# Changing a minibinder against Exocyst complex component 7

The surface this binder covers is mostly helical, with a few adjoining loops, and it mixes aromatic and aliphatic side chains with lysines, arginine and acidic residues. It belongs to Exocyst complex component 7 from the flatworm Macrostomum lignano, and the sequence used may be just one domain of the protein.

Target: MEKNKPLSQQRMASEMPGKLSEKDKALIKEKFKSFNEEFQAVHKTQVNYSVPDPELRKDLIRENKAFLLDRYAMFRDKYANVPFTSKKDKYIKFTKDDVERMLDEFFRGV

Starting minibinder, 79 residues: LSYRLYLLRQLPGRRPIEDYSEEQKEELARLYRERRELARELDRRFPFDPNNPNPPKYPPPDERELLERIDRIDREADR

The predicted pose of the binder on its target:
Amino acid sequence: MEKNKPLSQQRMASEMPGKLSEKDKALIKEKFKSFNEEFQAVHKTQVNYSVPDPELRKDLIRENKAFLLDRYAMFRDKYANVPFTSKKDKYIKFTKDDVERMLDEFFRGV
Amino acid sequence: LSYRLYLLRQLPGRRPIEDYSEEQKEELARLYRERRELARELDRRFPFDPNNPNPPKYPPPDERELLERIDRIDREADR
């Protein structure tokens, strides 16, 4: 129960105009940089990890998708139209479909 | 494996950045820079060996300590 969350304050925060301070832009950049680096590192290792049981492999991939995809997509979509950088391709590096495809590549083995 | 995906899921945070004061945003930027340095240290110190047929099921204690430091940063950022 969220009894400490004033409704008017939440509504104002979620409806604020797109005018961003430099600290806002820096924070958005840091979150995307961290996701990009960490997800790429995890993907690089997990592509090479062998899970020979095909049913277990499918279950693990499904669980990872359920765990991560919607959370990332909401974050990405929140800032997709926000002008925090002139180099959006550098920071918004992955679409939801990109992340899903990369998760599907997990556990294939070398 | 699952610990690193758990940390990725937490990275977006619970609160929108618009809810923070300018002073809080400055502290958050510092916290996320530290988080990224810890993640790079994880990759350097505990590289995954794809040729290892029997990887440990759970991270060893020193790897777990770094993962827990990252988790603490994420919780502090969402306080």

All structures and binding effects here are predicted by computer, not measured in a laboratory. Each variant is built from the best design so far and compared with it, and every change is made in the binder.

## E22R/R35E/R40T

Three charged residues in the binder's second helix change: Glu22 and Arg35 reverse charge, and Arg40 becomes a neutral threonine. The starting design has no reliable placement on the target, so their contacts are unknown.

The variant is predicted to bind worse. It cannot be placed reliably either, which leaves the result unexplained.

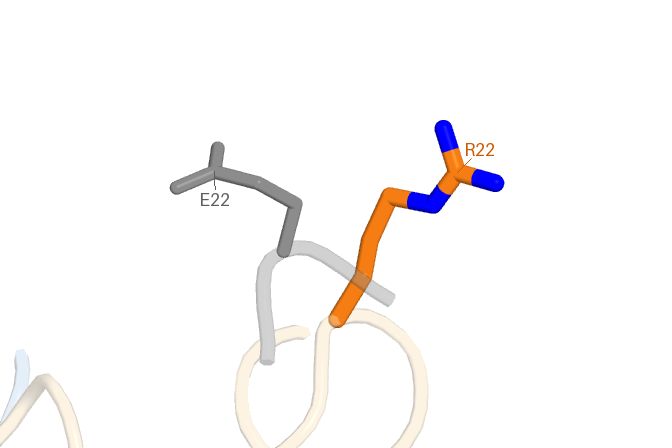
The E22R site, with the old binder overlaid on the new pose and no target residue near enough to draw; close-ups show old side chains in gray, new ones in orange and target residues in blue. In every panel, a dashed line is a polar contact in that particular model; the text follows the consensus of the predictions, so the two can differ.

## L1V/R36N/R40K

The binder's N-terminal Leu1 shortens to valine, while Arg36 and Arg40 in the second helix become asparagine and lysine. None has a known partner.

Predicted binding is worse. With the pose still uncertain, no lost contact can be blamed.

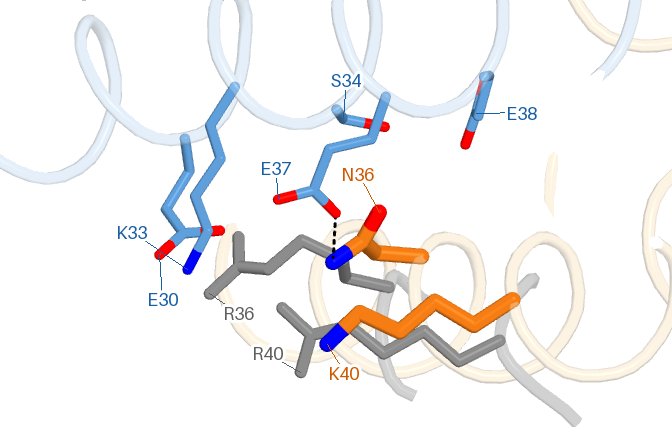
R36N and R40K, shown with target Glu30, Lys33, Ser34, Glu37 and Glu38.

## L5M/Y6M/L28F

Flexible methionines replace Leu5 and Tyr6 in the binder's first helix, and phenylalanine replaces Leu28 in the second. Again, the original contacts are unknown.

This combination is predicted to bind worse. It yields no dependable pose, and the starting design remains the best so far.

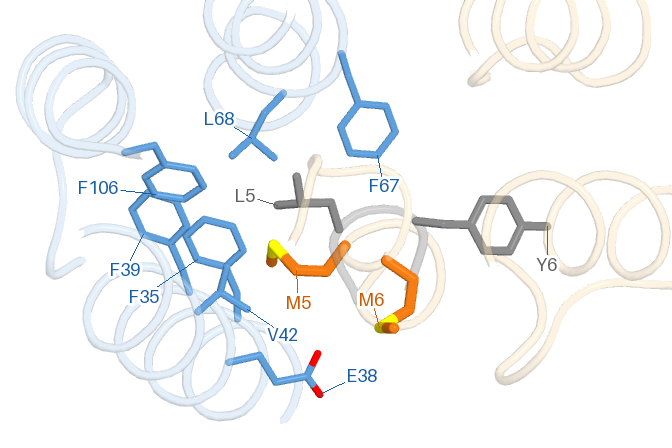
L5M and Y6M, with target residues including Phe35, Phe39, Phe67 and Phe106.

## D43E

Asp43, in the binder's second helix and without a known partner, gains one methylene group while keeping its negative charge.

The variant is predicted to bind better, and D43E is carried forward. The binder can now be placed on the target, with Glu43 just brushing target Ala41. Extra reach may help, though so faint a contact hardly explains the gain.

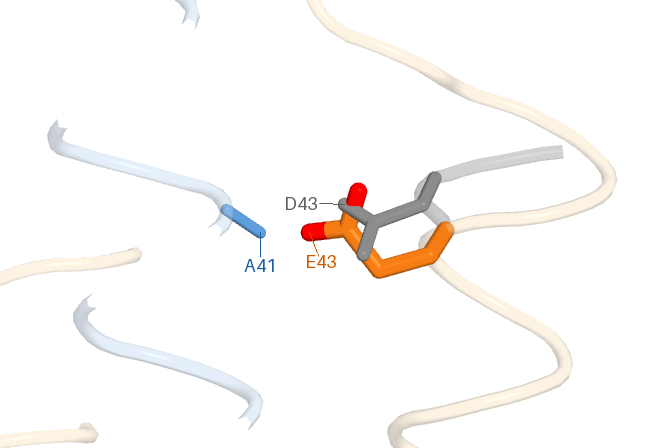
D43E beside target Ala41.

## A29S/R36A/E43L

All three changes fall in the binder's second helix. Ala29 grazes target Leu27, and Glu43 grazes target Ala41. Arg36 forms salt bridges with target Glu30 and Glu37, and lies against the like-charged Lys33 between them.

The prediction is for far worse binding, and the pose becomes uncertain again. Alanine cannot make those salt bridges, a plausible cause, but the other two changes may share responsibility.

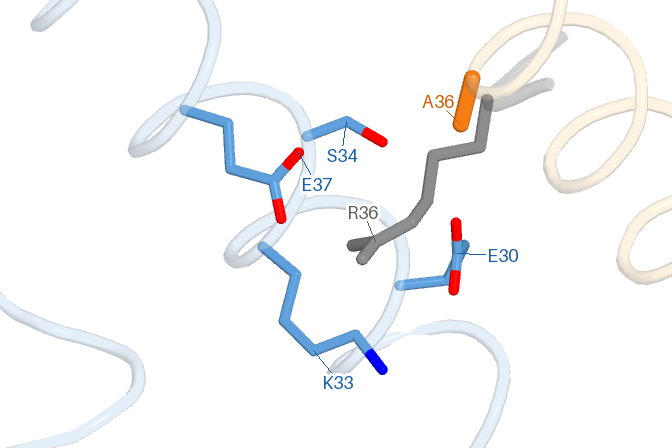
R36A, with the variant overlaid on the earlier pose, near target Glu30, Lys33, Ser34 and Glu37.

## L1M

The binder's Leu1, which lightly touches target Asn64, becomes a longer, unbranched methionine.

This variant is predicted to bind worse and is set aside. Its placement is unreliable, so the contacts offer no explanation.

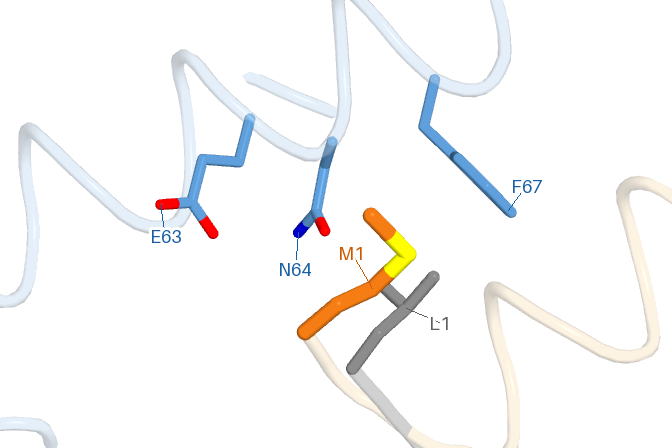
L1M, shown with target Glu63, Asn64 and Phe67.

## P12L

Leucine replaces Pro12 in the binder's first helix. The proline rests against target Phe75, and its backbone hydrogen bonds to target Lys31.

The change is predicted to make the design bind far better, and it joins D43E. Leu12 keeps both interactions and also reaches target Phe35, Arg71 and Tyr72. It probably fills a largely aromatic pocket that proline leaves partly empty, and removing a proline may also steady the helix.

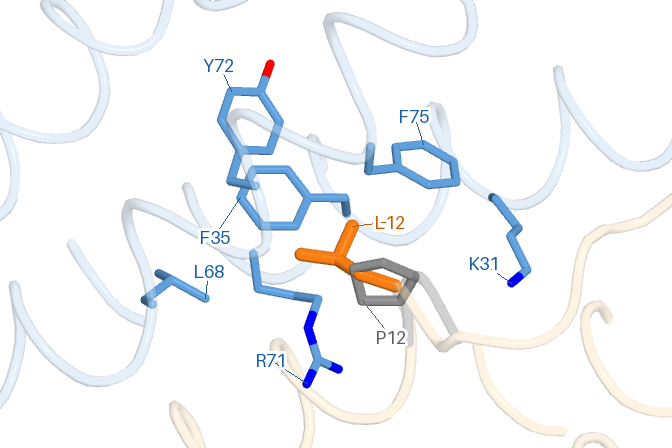
P12L among target Lys31, Phe35, Leu68, Arg71, Tyr72 and Phe75.

## L1M/R9Y/R14I

Methionine returns at binder position 1, where leucine now skims target Leu60 and Asn64. Arg9 in the first helix becomes tyrosine, and Arg14 in the following loop becomes isoleucine. Arg9 lies against target Phe67 and Arg71 and hydrogen bonds to the Phe67 backbone. Both binder arginines sit near the positive charge of Arg71.

Together, these changes are predicted to bind better, and all are kept. Tyr9 retains the packing and hydrogen bonds to Arg71 through both side chain and backbone. Met1 meets Phe67 and makes a backbone hydrogen bond to target Glu63. The backbone of Ile14 bonds to target Lys31, while that of binder Leu12 no longer does.

Less repulsion around Arg71 is a likely benefit. No single change can take the credit, however, and L1M alone fared worse in an earlier design.

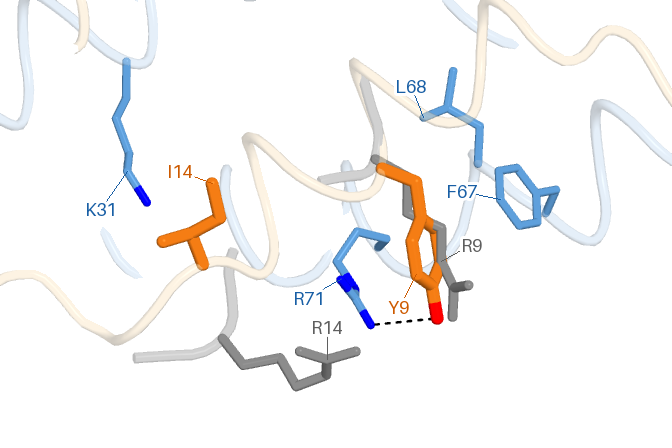
R9Y and R14I, with target Lys31, Phe67, Leu68 and Arg71.

## L8P/R15Q/E43D

Binder Leu8, in the first helix, nestles against target Phe35, Glu38 and Phe39. Arg15, in the loop, only grazes target Lys31. Glu43 now lies along target Ala41, Val42 and Thr45, hydrogen bonding to the threonine. They become proline, glutamine and aspartate, respectively.

The variant is predicted to bind far worse and has no trustworthy pose. Proline could disrupt the helix, and aspartate undoes an earlier gain, but their effects cannot be separated from each other or from R15Q.

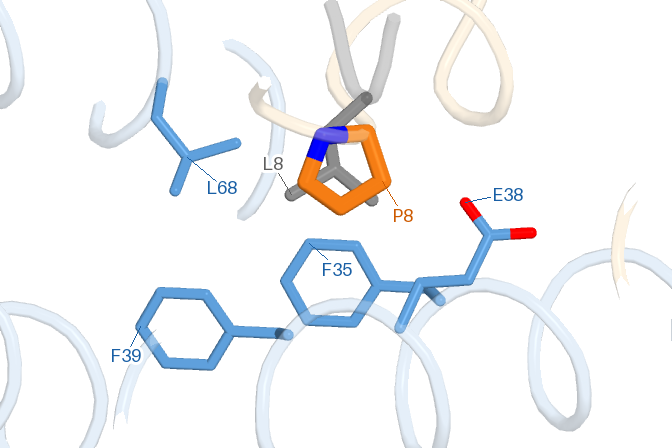
L8P, shown with target Phe35, Glu38, Phe39 and Leu68.

## D49E

Asp49, in the loop after the binder's second helix, rests against target Tyr49. Glutamate lengthens it without altering the charge.

Predicted binding is far worse. Glu49 keeps only a glancing contact with the tyrosine, and a new salt bridge between binder Glu22 and target Lys23 does not compensate. The substitution that helped at position 43 may be too long or flexible for this loop.

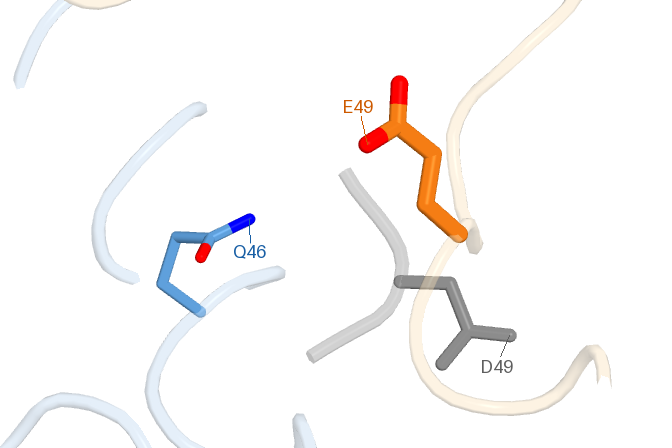
D49E near target Gln46, with the old binder overlaid on the new pose.

## K25L

Leucine replaces Lys25 in the binder's second helix. The lysine lies against target Lys23, Asp24 and Leu27, forming a salt bridge with Asp24.

The design is predicted to bind far worse, and its placement is no longer clear. Leucine supplies hydrocarbon but cannot pair with an aspartate, suggesting that the positive charge matters here.

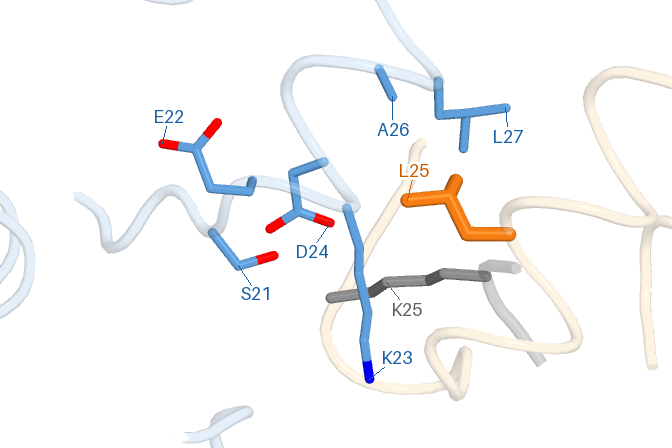
K25L, with target residues including Lys23, Asp24 and Leu27.

## F48M

Binder Phe48, a loop residue, becomes methionine. Its ring contacts target Gln46 and Phe107, and its backbone hydrogen bonds to Gln46.

Far worse binding is predicted. Met48 loses those partners and settles against target Val42 and Thr45 instead. New contacts elsewhere, including a hydrogen bond from binder Tyr32 to target Lys31, do not make up the difference. The rigid aromatic ring probably helps seat this loop.

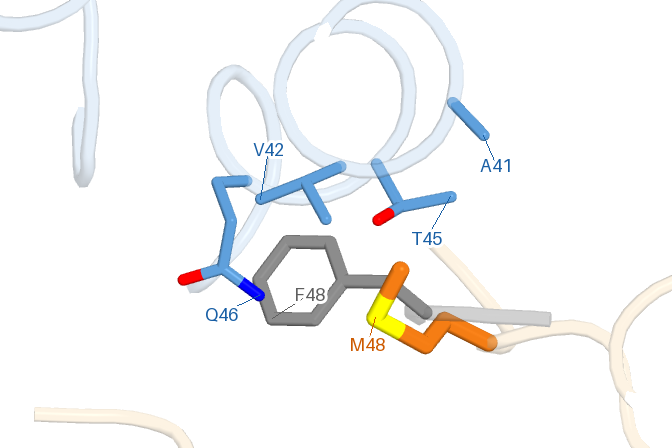
F48M near target Ala41, Val42, Thr45 and Gln46, with the old binder overlaid on the new pose.

## L8I/Y9L/R36V

In the binder's first helix, Leu8 sits against target Phe35, Glu38 and Phe39, and Tyr9 contacts target Phe67 and hydrogen bonds to Arg71. In the second, Arg36 bridges target Glu30 and Glu37 and hydrogen bonds to Ser34. Each is exchanged for a branched aliphatic residue.

This set is predicted to bind far worse. Ile8 and Leu9 keep their packing partners, and Val36 still touches Ser34 and Glu37, but the hydrogen bonds and salt bridges at positions 9 and 36 vanish. Packing alone seems insufficient, although the loss cannot be assigned to one change.

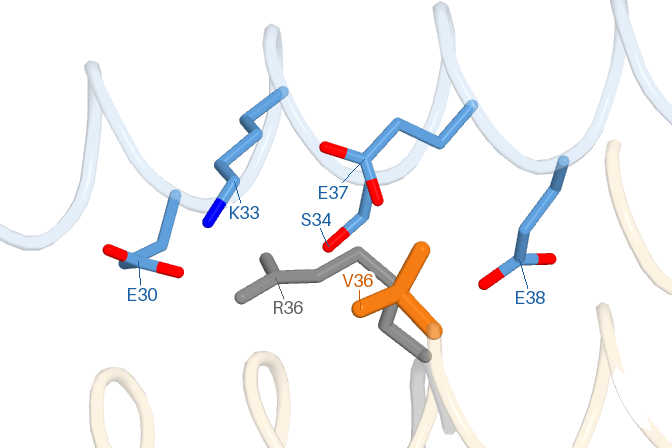
R36V, shown with target Glu30, Lys33, Ser34, Glu37 and Glu38.

## L12F

Binder Leu12, surrounded by target Phe35, Arg71, Tyr72 and Phe75, grows into a phenylalanine.

The result is far worse predicted binding. Phe12 has the same packing partners and adds backbone hydrogen bonds to target Lys31 and Arg71, and binder Gly13 also bonds to Arg71. However, binder Tyr9 loses its hydrogen bonds to Arg71, and binder Leu11 loses its backbone bond to Lys31. The ring may be too bulky, displacing its neighbors in a pocket that leucine fits better than proline or phenylalanine.

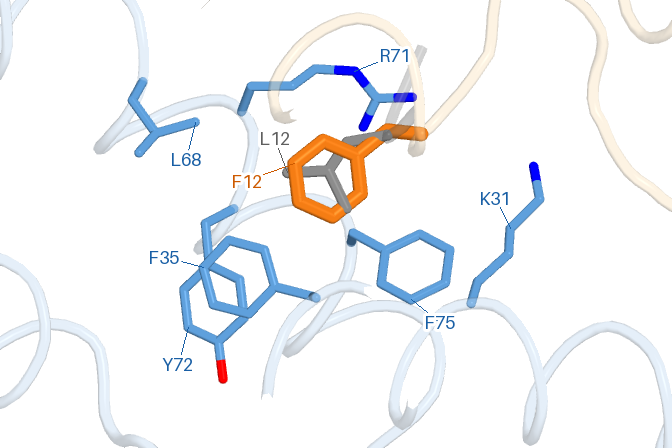
L12F among target Lys31, Phe35, Leu68, Arg71, Tyr72 and Phe75.

## R33Y

Tyrosine replaces Arg33, which extends from the binder's second helix to form a salt bridge with target Glu30.

The variant is predicted to bind far worse. Tyr33 hardly reaches the glutamate, and the missing charge pair is the likely cost. The same exchange was part of a gain at position 9, but there the arginine faced another positive charge.

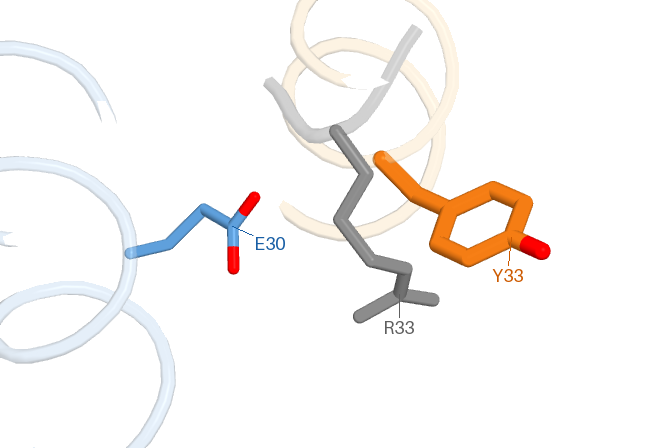
R33Y beside target Glu30.

## S2K

Ser2, near the binder's N-terminus, hydrogen bonds to target Asn64 through both its side chain and its backbone. It becomes a long, positive lysine.

Binding is predicted to be far worse. Lys2 loses those bonds and only brushes target Glu63, while binder Met1 loses contact with target Phe67. A small polar residue appears to hold this end of the chain close to the surface.

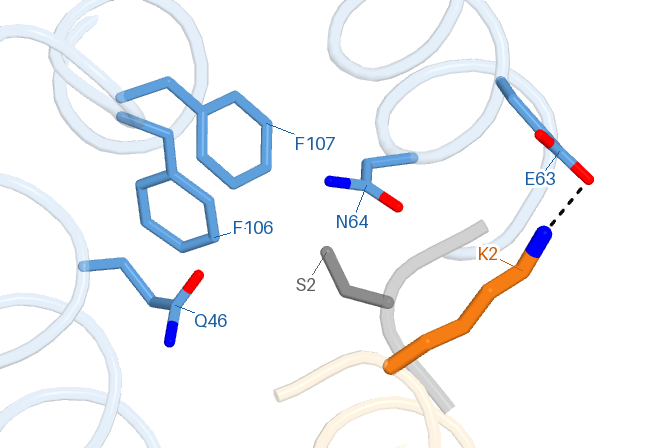
S2K, with target Gln46, Glu63, Asn64, Phe106 and Phe107.

## P47K

Binder Pro47, in the loop after the second helix, leans on target Thr45. Lysine makes the position flexible and positively charged.

This design is predicted to bind worse. Lys47 leaves Thr45 and sits near target Lys44, where repulsion is likely. Some packing is gained around target Leu27 and Glu30, but binder Tyr6, Ala39 and Glu43 each lose contact with a partner, suggesting a wider shift.

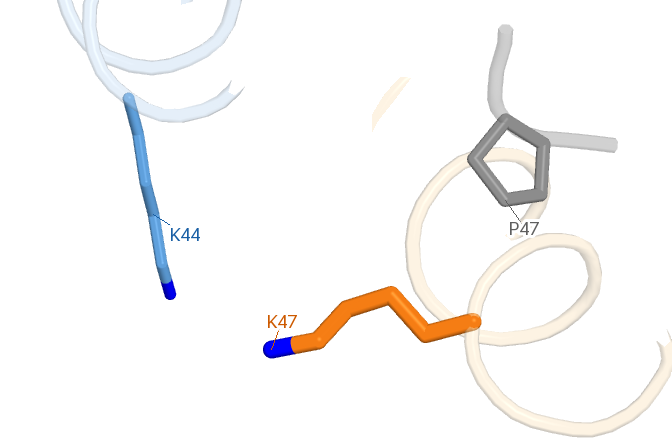
P47K near target Lys44, with the old binder overlaid on the new pose.

## The best design and what the target favors

The best design overall is the L1M/R9Y/R14I variant, which also carries D43E and P12L. It is predicted to bind far better than the starting design, with a confidently modelled interface.

Final sequence: MSYRLYLLYQLLGIRPIEDYSEEQKEELARLYRERRELARELERRFPFDPNNPNPPKYPPPDERELLERIDRIDREADR

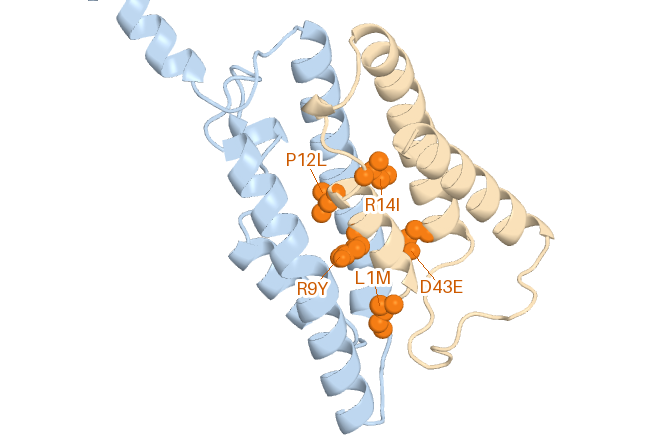
The whole final complex, with the target in pale blue, the binder in pale orange and side chains that differ from the start as orange spheres.

The predictions favor a hydrophobic face on the binder's first helix. Leucine at position 12 suits the pocket formed by target Phe35, Arg71, Tyr72 and Phe75, and Leu8 covers target Phe35 and Phe39. Tyrosine at position 9 and isoleucine at 14 keep positive charge away from target Arg71, though their benefit appears only as a group with L1M. At the N-terminus, the small polar Ser2 pairs with target Asn64.

Along the second helix, the predictions favor complementary charges: Lys25 for target Asp24, Arg33 for target Glu30 and, less certainly, Arg36 for target Glu30 and Glu37. Position 43 prefers glutamate to aspartate, and the following loop does best with a rigid Pro47, an aromatic Phe48 and a short Asp49.

They argue against proline in the first helix, a bulky ring at position 12, lysine at 2 or 47, and trading the second helix's salt bridges for uncharged side chains.